# Side-chain swaps in a minibinder against a Necator americanus SCP domain-containing protein

The target is an SCP domain-containing protein from Necator americanus.

Target sequence: MNASTITILAGLSLLFITTLTNKQVEEIPTSCTRVAGKNYIKPTLRGALHIIMKKESKFFRKYDCLLEKQAEVILNNNFKLKDDRVGCDGRSPLIREYERNKTGNGRKHKIFSEGIKEWMKEFNKTKCFGIYGCSLKQLNTSFHFACAFL

Starting minibinder: MDEKPALSILFELEEEKDEDAGFDVEEEAEDFLELLEDMDKKDRPEYVRIVFRRLRSALGKYINDPDYEPEVDKFIKDIEKFFNILLKEVEK

In silico complex, binder last:
């Protein structure tokens, strides 16, 4: 058995053991490929979003791959529409965007925390289903972060 | 589909689609390590479990679905590369 095979078997054993100790089923998808056609945000970043959203909101607990795709569409249209009329009334998602420079405090984890904390101050009176999805776009000097909430 | 709202375009999605075959394993491992380092120590175990559950779920997909048999070798190599990057970081 070569070193590559031993490494993989050890890693798989650790993955299996760590998931056996979980008491609760996570409501974050492992991939968005089957539902939305691809992963519009890297899965490792989606995992971080789950942890941060769970800390900042008792309401937005379920991740949705179609909302992730919509967040990507918003980031790609290069269109800074602040449309507060679009909200969680059951028909259209609430969209929020956040931009931050890449200097030392612009790391991906921090931009997620900063954006989500700011938006959650606004959302306490919104009628939403508790569903969200997000995407991140890296520009030359900044990060653009967007989430869709339904 | 001219000027349909973006949401309605997304909700038309139940089509079969080609797999996103290419996540860049080196970039994923680098992102994982960067996020883990920046994350509060109390949150790190849960984050590690989420990422590793993704890898286990992806592995289960190949094992439980014979239509994915040709990609098993690629998946194994991708996991090996991912863990080798992590091991090099631990050895520093």
């Amino acid at each position: 058995m070569n070193a590559s095979t031993i490494t993989i078997l050890a890693g798989l054993s650790l993955l299996f053991i760590t998931t056996l100790t979980n008491k609760q089923v996570e409501e974050i998808p492992t991939s968005c490929t089957r539902v939305a056609g691809k992963n519009y945000i890297k899965p490792t970043l989606r995992g971080a979003l789950h942890i941060i959203m769970k800390k900042e909101s008792k309401f937005f607990r379920k991740y949705d791959c179609l909302l992730e795709k919509q967040a990507e569409v918003i980031l790609n249209n290069n269109f800074k529409l602040k449309d507060d009329r679009v909200g969680c009334d059951g028909r259209s998602p609430l969209i929020r965007e956040y931009e931050r420079n890449k200097t030392g405090n612009g790391r991906k984890h921090k931009i997620f925390s900063e954006g989500i904390k700011e938006w959650m101050k606004e959302f306490n009176k919104t009628k939403c289903f508790g569903i969200y999805g997000c995407s991140l776009k890296q520009l030359n000097t900044s990060f653009h972060f967007a989430c869709a909430f339904l | 589909m001219d000027e349909k709202p973006a949401l309605s375009i997304l909700f038309e999605l139940e089509e079969e689609k080609d797999e996103d075959a290419g996540f860049d394993v080196e970039e994923e491992a680098e992102d994982f390590l960067e996020l883990l380092e920046d994350m509060d120590k109390k949150d790190r175990p849960e984050y590690v479990r989420i990422v590793f559950r993704r890898l286990r779920s992806a592995l289960g997909k190949y094992i439980n679905d014979p239509d994915y048999e040709p990609e098993v070798d690629k998946f194994i190599k991708d996991i090996e590369k991912f863990f080798n990057i992590l091991l090099k970081e631990v050895e520093k």

All structures and binding effects described here are computed predictions, and none is an experimental measurement.

## I79R

Should I79R be adopted, the target is predicted to be held more weakly. The swap puts a charge in place of a hydrophobic side chain in the binder's fourth helix. Neither design docks reliably, so contacts cannot explain the decline, and the starting design remains the template.

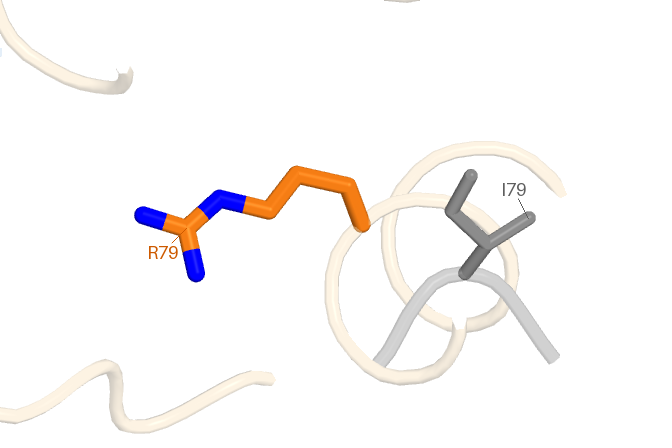
I79R, with the old binder overlaid on the new pose and no target residue near enough to draw; close-ups show old side chains gray, new ones orange and target residues blue. Only one of the repeated predictions is pictured each time, with dashes for its possible hydrogen bonds; the text follows the consensus of the predictions, so the two can differ.

## K61E/Y68I

For K61E/Y68I, the predicted effect on binding is unfavorable. The pair reverses a charge in the binder's third helix and removes an aromatic ring from the following loop. The binding mode stays uncertain, and neither swap can be singled out.

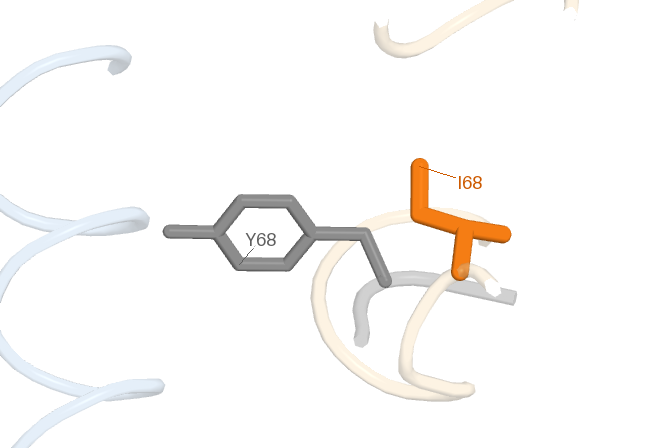
Y68I, with the old binder overlaid on the new pose and no target residue in range.

## K17L

With K17L, modelled binding comes out weaker than for the template. A charged loop residue of the binder becomes hydrophobic, but no dependable arrangement emerges to show why this hurts.

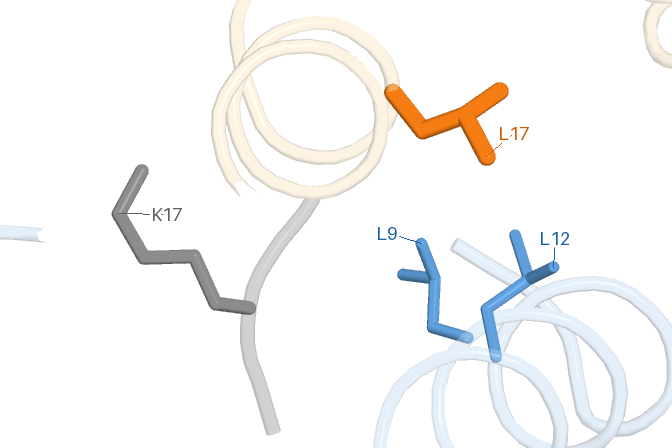
K17L near target Leu9 and Leu12, with the old binder overlaid on the new pose.

## L7F

The L7F variant's predicted engagement with the target likely remains steady. A larger, aromatic side chain in the binder's first helix leaves the docking unresolved, and the swap is not kept.

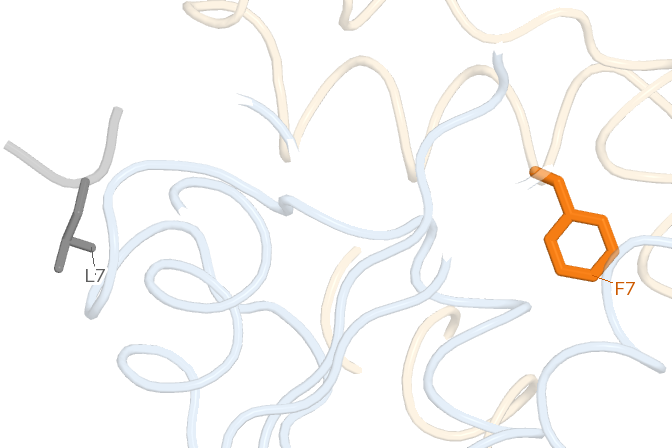
L7F, with the old binder overlaid on the new pose and no target residue nearby.

## Y47V

Should Y47V be adopted, a weaker hold on the target is expected. The binder's third helix loses a ring and a hydroxyl, but neither design is placed well enough to tie the loss to a contact.

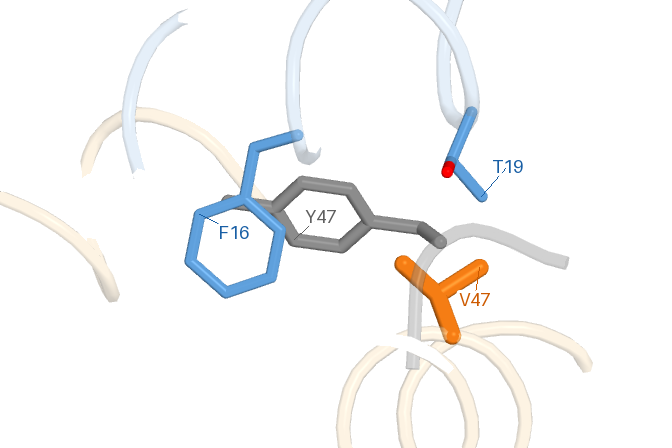
Y47V near target Phe16 and Thr19, with the old binder overlaid on the new pose.

## L13A/I50S

The computed effect of L13A/I50S on binding is unfavorable. Both swaps remove hydrophobic bulk from the binder, in a loop and in the third helix respectively. With placement still uncertain, the cause is unknown.

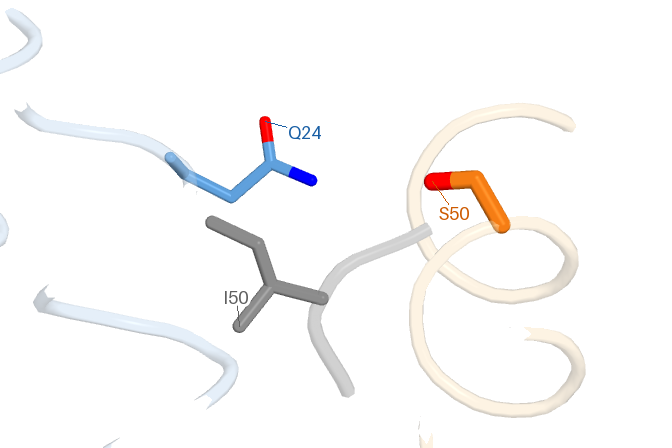
I50S near target Gln24, with the old binder overlaid on the new pose.

## F52L/R53I

With F52L/R53I, predicted binding falls below the template's. Adjacent positions in the binder's third helix lose a ring and a positive charge, and no trustworthy interface is available to separate their effects.

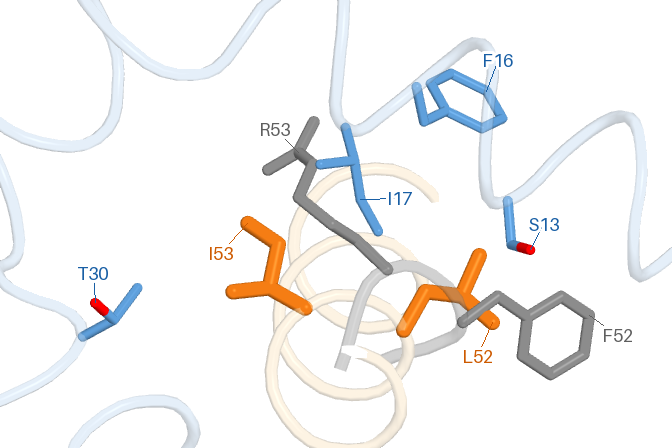
F52L/R53I near target Ser13, Phe16, Ile17 and Thr30, with the old binder overlaid on the new pose.

## E27G/E28V

The E27G/E28V variant's engagement likely fades, according to the model. The binder's second helix trades two acids for residues less suited to a helix. Either change could matter, but the docking is too uncertain to tell. The template is still the starting design.

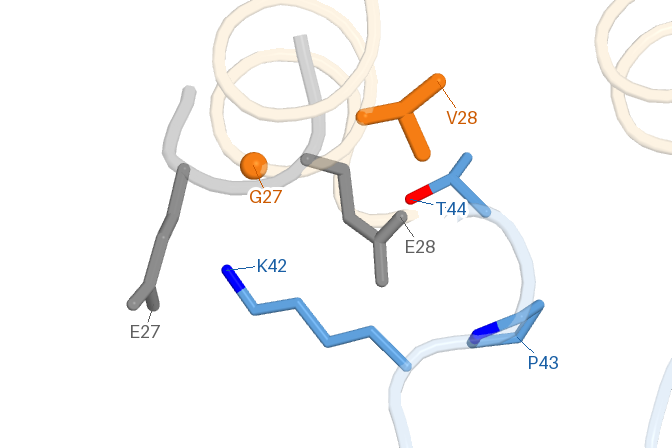
E27G/E28V with target Lys42, Pro43 and Thr44.

## L35V

Should L35V be adopted, the target is predicted to be held more tightly. The binder now docks in a defined way, with Val35 of its second helix resting against target Ala48 and His109. The shorter side chain may let the helix sit closer, although leucine's own contacts are unknown. This variant becomes the template.

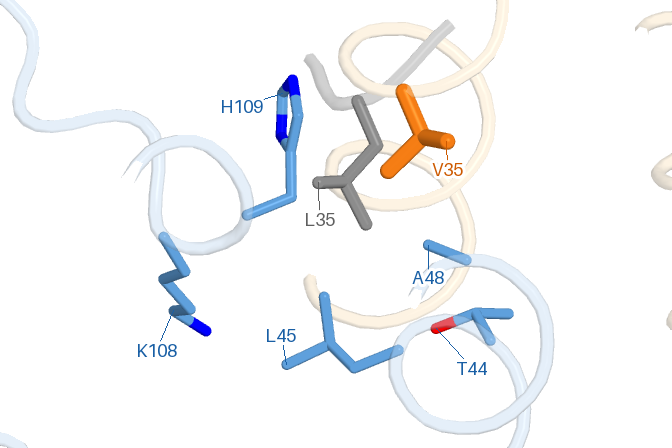
L35V with target Thr44, Leu45, Ala48, Lys108 and His109.

## E80R

E80R has essentially no predicted effect on binding. Glu80, in the binder's fourth helix, hydrogen-bonds to target Ser4 and touches Ile8, whereas arginine makes no lasting contact. Those interactions therefore appear dispensable. The template is unchanged.

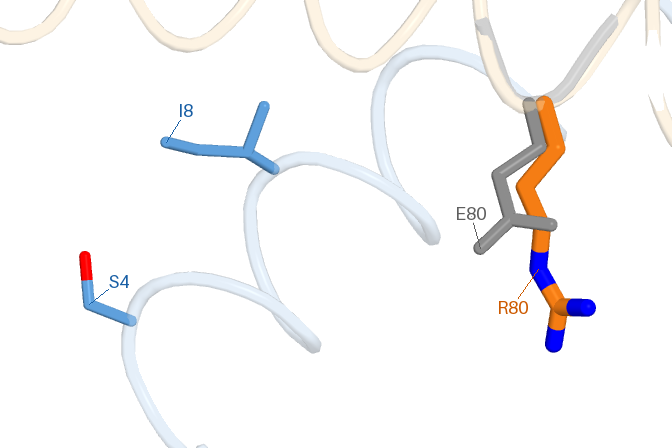
E80R with target Ser4 and Ile8.

## E37D

With E37D, computed binding comes out about equal to the template's. Both acids at this position in the binder's second helix form a salt bridge with target Arg107, suggesting that chain length matters little here. A new hydrogen bond from binder Arg56 to target Thr19 brings no evident benefit, and the swap is not retained.

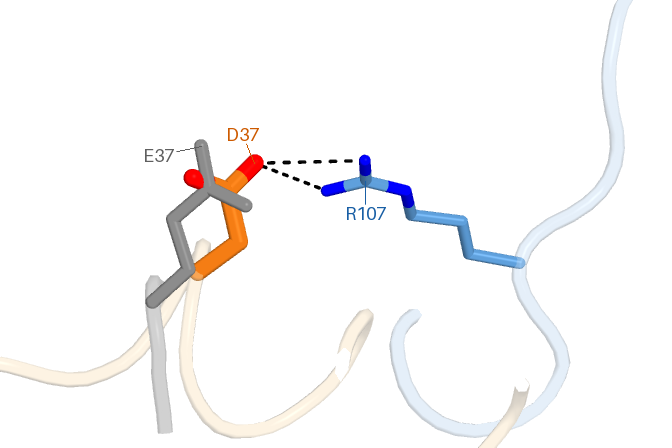
E37D with target Arg107.

## Y47T

The Y47T variant's predicted engagement likely fades sharply. In the template, binder Tyr47 lies against target Gly47, Ala48 and Ile51 and hydrogen-bonds to the backbone of Thr44. With threonine, the binder no longer docks reliably.

The ring probably covers a helical surface left open by small glycine and alanine residues while carrying its hydroxyl to the backbone. Threonine seems too short for either task, which is consistent with the earlier decline for valine. Tyr47 stays.

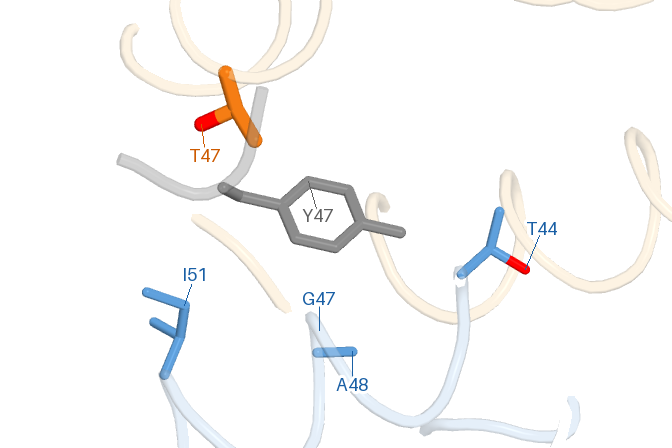
Y47T with target Thr44, Gly47, Ala48 and Ile51, the variant overlaid on the earlier design's pose.

## R54D

Should R54D be adopted, a tighter hold on the target is expected. Arg54, in the binder's third helix, leans on target Thr30. With aspartate the binder repositions, and the new side chain touches target Pro43 and forms a salt bridge with Arg46. An acid plausibly suits this positively charged spot better than another arginine. The variant becomes the template, carrying L35V/R54D.

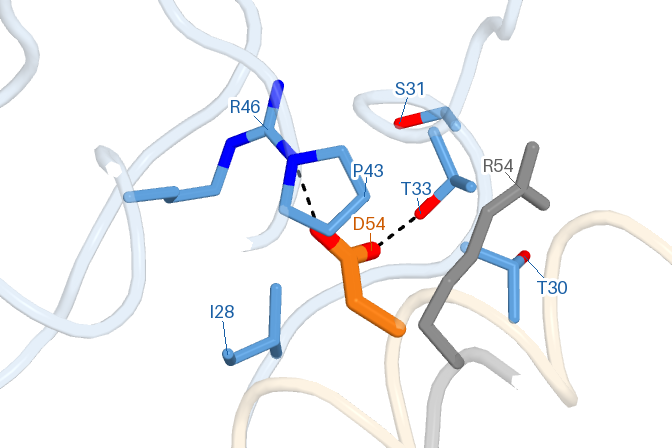
R54D with target Ile28, Thr30, Ser31, Thr33, Pro43 and Arg46.

## F83Y

For F83Y, the modelled effect on binding is unfavorable. Phe83, in the binder's fourth helix, makes a hydrophobic contact with target Leu12 that tyrosine does not sustain. The binder moves: its Arg53 leaves target Val25, its Asp54 meets Thr30, and its Lys42 approaches the like-charged Lys55. The added hydroxyl may be unwelcome in nonpolar surroundings, though the rearrangement obscures the cause. The swap is dropped.

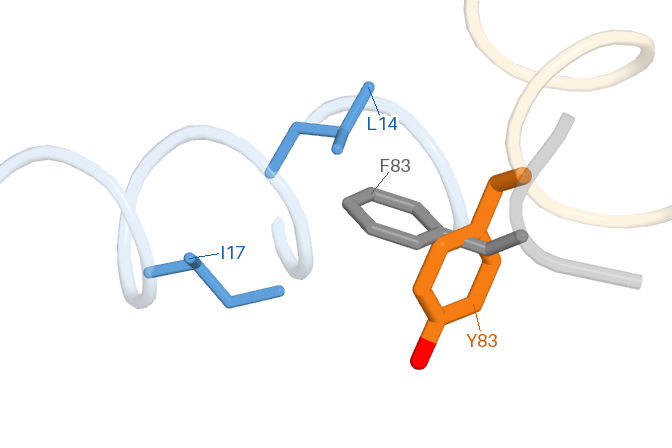
F83Y near target Leu14 and Ile17, with the old binder overlaid on the new pose.

## Y62F

With Y62F, predicted binding roughly matches the template's. Neither ring at this position in the binder's third helix touches the target consistently, which may explain why the hydroxyl is expendable. A change in placement brings binder Ile50 against target Val25 without clear gain, and Tyr62 is kept.

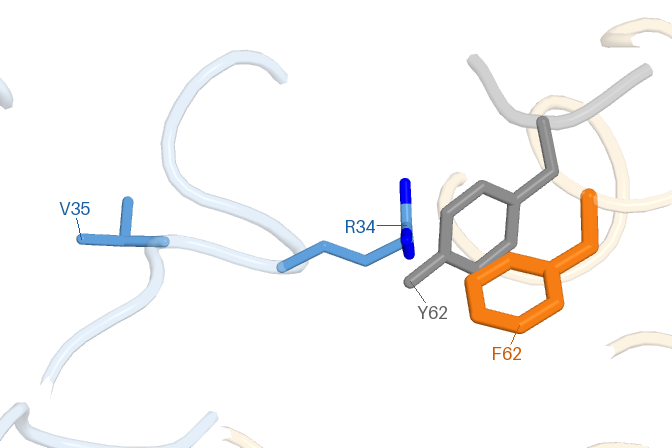
Y62F with target Arg34 and Val35.

## L36M/R49L

The L36M/R49L variant's predicted engagement likely intensifies. Binder position 36, in the second helix, has no persistent target contact before or after. In the third helix, Arg49 only grazes target Thr19, and leucine forms no stable contact.

The benefit therefore seems indirect. The binder resettles so that its Ala21 meets target Gly37 and its Tyr68 and Glu71 meet Ala36, extending the interface along a target loop. Neither swap can be credited alone, and both enter the template.

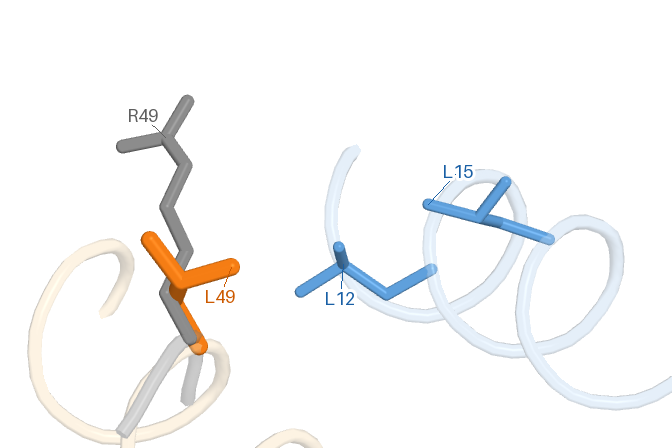
R49L with target Leu12 and Leu15.

## E71D

Should E71D be adopted, the target is predicted to be held far more weakly. Glu71, in the binder's fourth helix, rests on target Ala36, but the shorter aspartate loses that contact. As the binder moves, its Asp54 loses a hydrogen bond to target Thr33, its Ala58 leaves Thr33, and its Tyr62 leaves Val35.

New contacts from binder Leu49, Phe52 and Arg53 to target Thr18, Leu14 and Ile28, respectively, do not compensate. Since the charge is unchanged, glutamate's reach probably helps secure this loop. Glu71 stays.

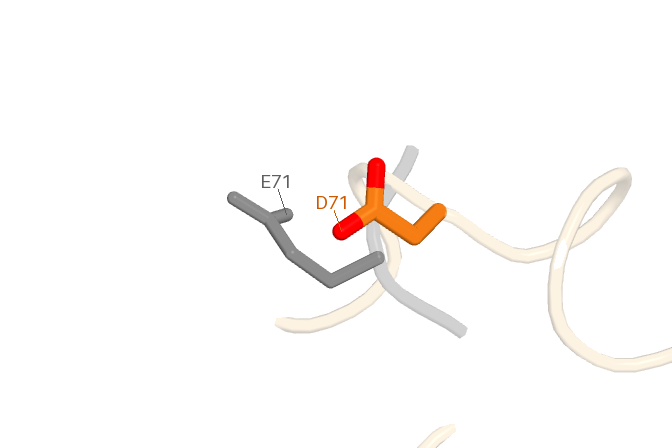
E71D, with the old binder overlaid on the new pose and no target residue close enough to draw.

## E27L

The computed effect of E27L on binding is strongly unfavorable. Glu27, in the binder's second helix, forms salt bridges with target Lys42 and Lys108, and uncharged leucine keeps neither. In the altered complex, binder Ala21 leaves target Gly37, and binder Phe32 and Tyr47 leave Thr44.

Binder Arg53 gains contact with target Ile28 and hydrogen bonds to the backbones of Ile28 and Pro29, without offsetting the loss. The acid likely anchors the helix between the two lysines, a reading compatible with the earlier E27G/E28V decline. The swap is rejected.

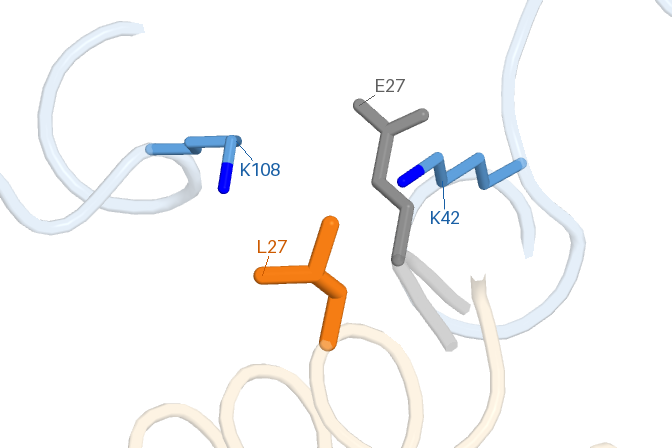
E27L with target Lys42 and Lys108.

## Final design

The best design carries L35V/L36M/R49L/R54D. Its predicted binding is far better than that of the starting design, and its interface is modelled with confidence.

Final sequence: MDEKPALSILFELEEEKDEDAGFDVEEEAEDFLEVMEDMDKKDRPEYVLIVFRDLRSALGKYINDPDYEPEVDKFIKDIEKFFNILLKEVEK

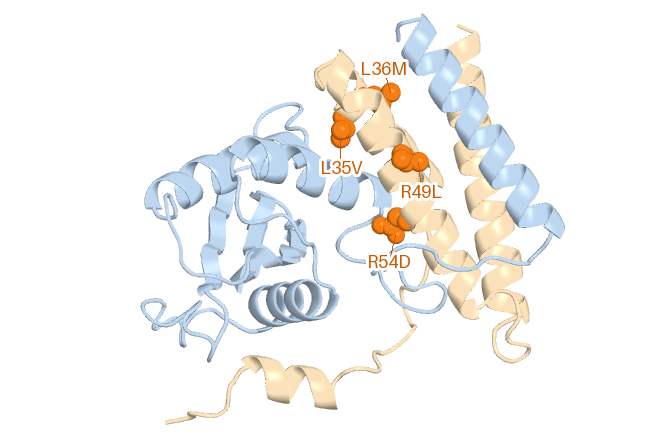
The final complex, with the target pale blue, the binder pale orange and side chains that differ from the start as orange spheres.

## What the predictions favor

The predictions favor a hydrophobic center on the target helix that runs through Pro43 to Ile51. Binder position 35 is best served by a compact valine against target Ala48 and His109, and position 47 by a tyrosine that covers the helix and bonds to the Thr44 backbone. Binder Phe32, Val51, Leu55 and Phe82 add packing around target Pro43 and Thr44, although their individual contributions are not isolated.

Around this center, the target's basic residues call for acids on the binder: Glu27 for Lys42 and Lys108, Asp54 for Arg46, and either glutamate or aspartate at 37 for Arg107. Binder Asp31, Asp38, Asp40, Asp43 and Glu46 form further salt bridges that are untested by swaps. The target loop from Thr33 to Gly37 supplies another foothold, where full-length Glu71 is preferred and the Met36/Leu49 pair appears to help indirectly.

The models argue against short side chains at binder position 47, loss of the acid at 27, arginine at 54, aspartate at 71 and tyrosine at 83. New contacts elsewhere are not expected to strengthen binding when they come at the cost of the hold on target Thr44 or the Thr33 to Gly37 loop.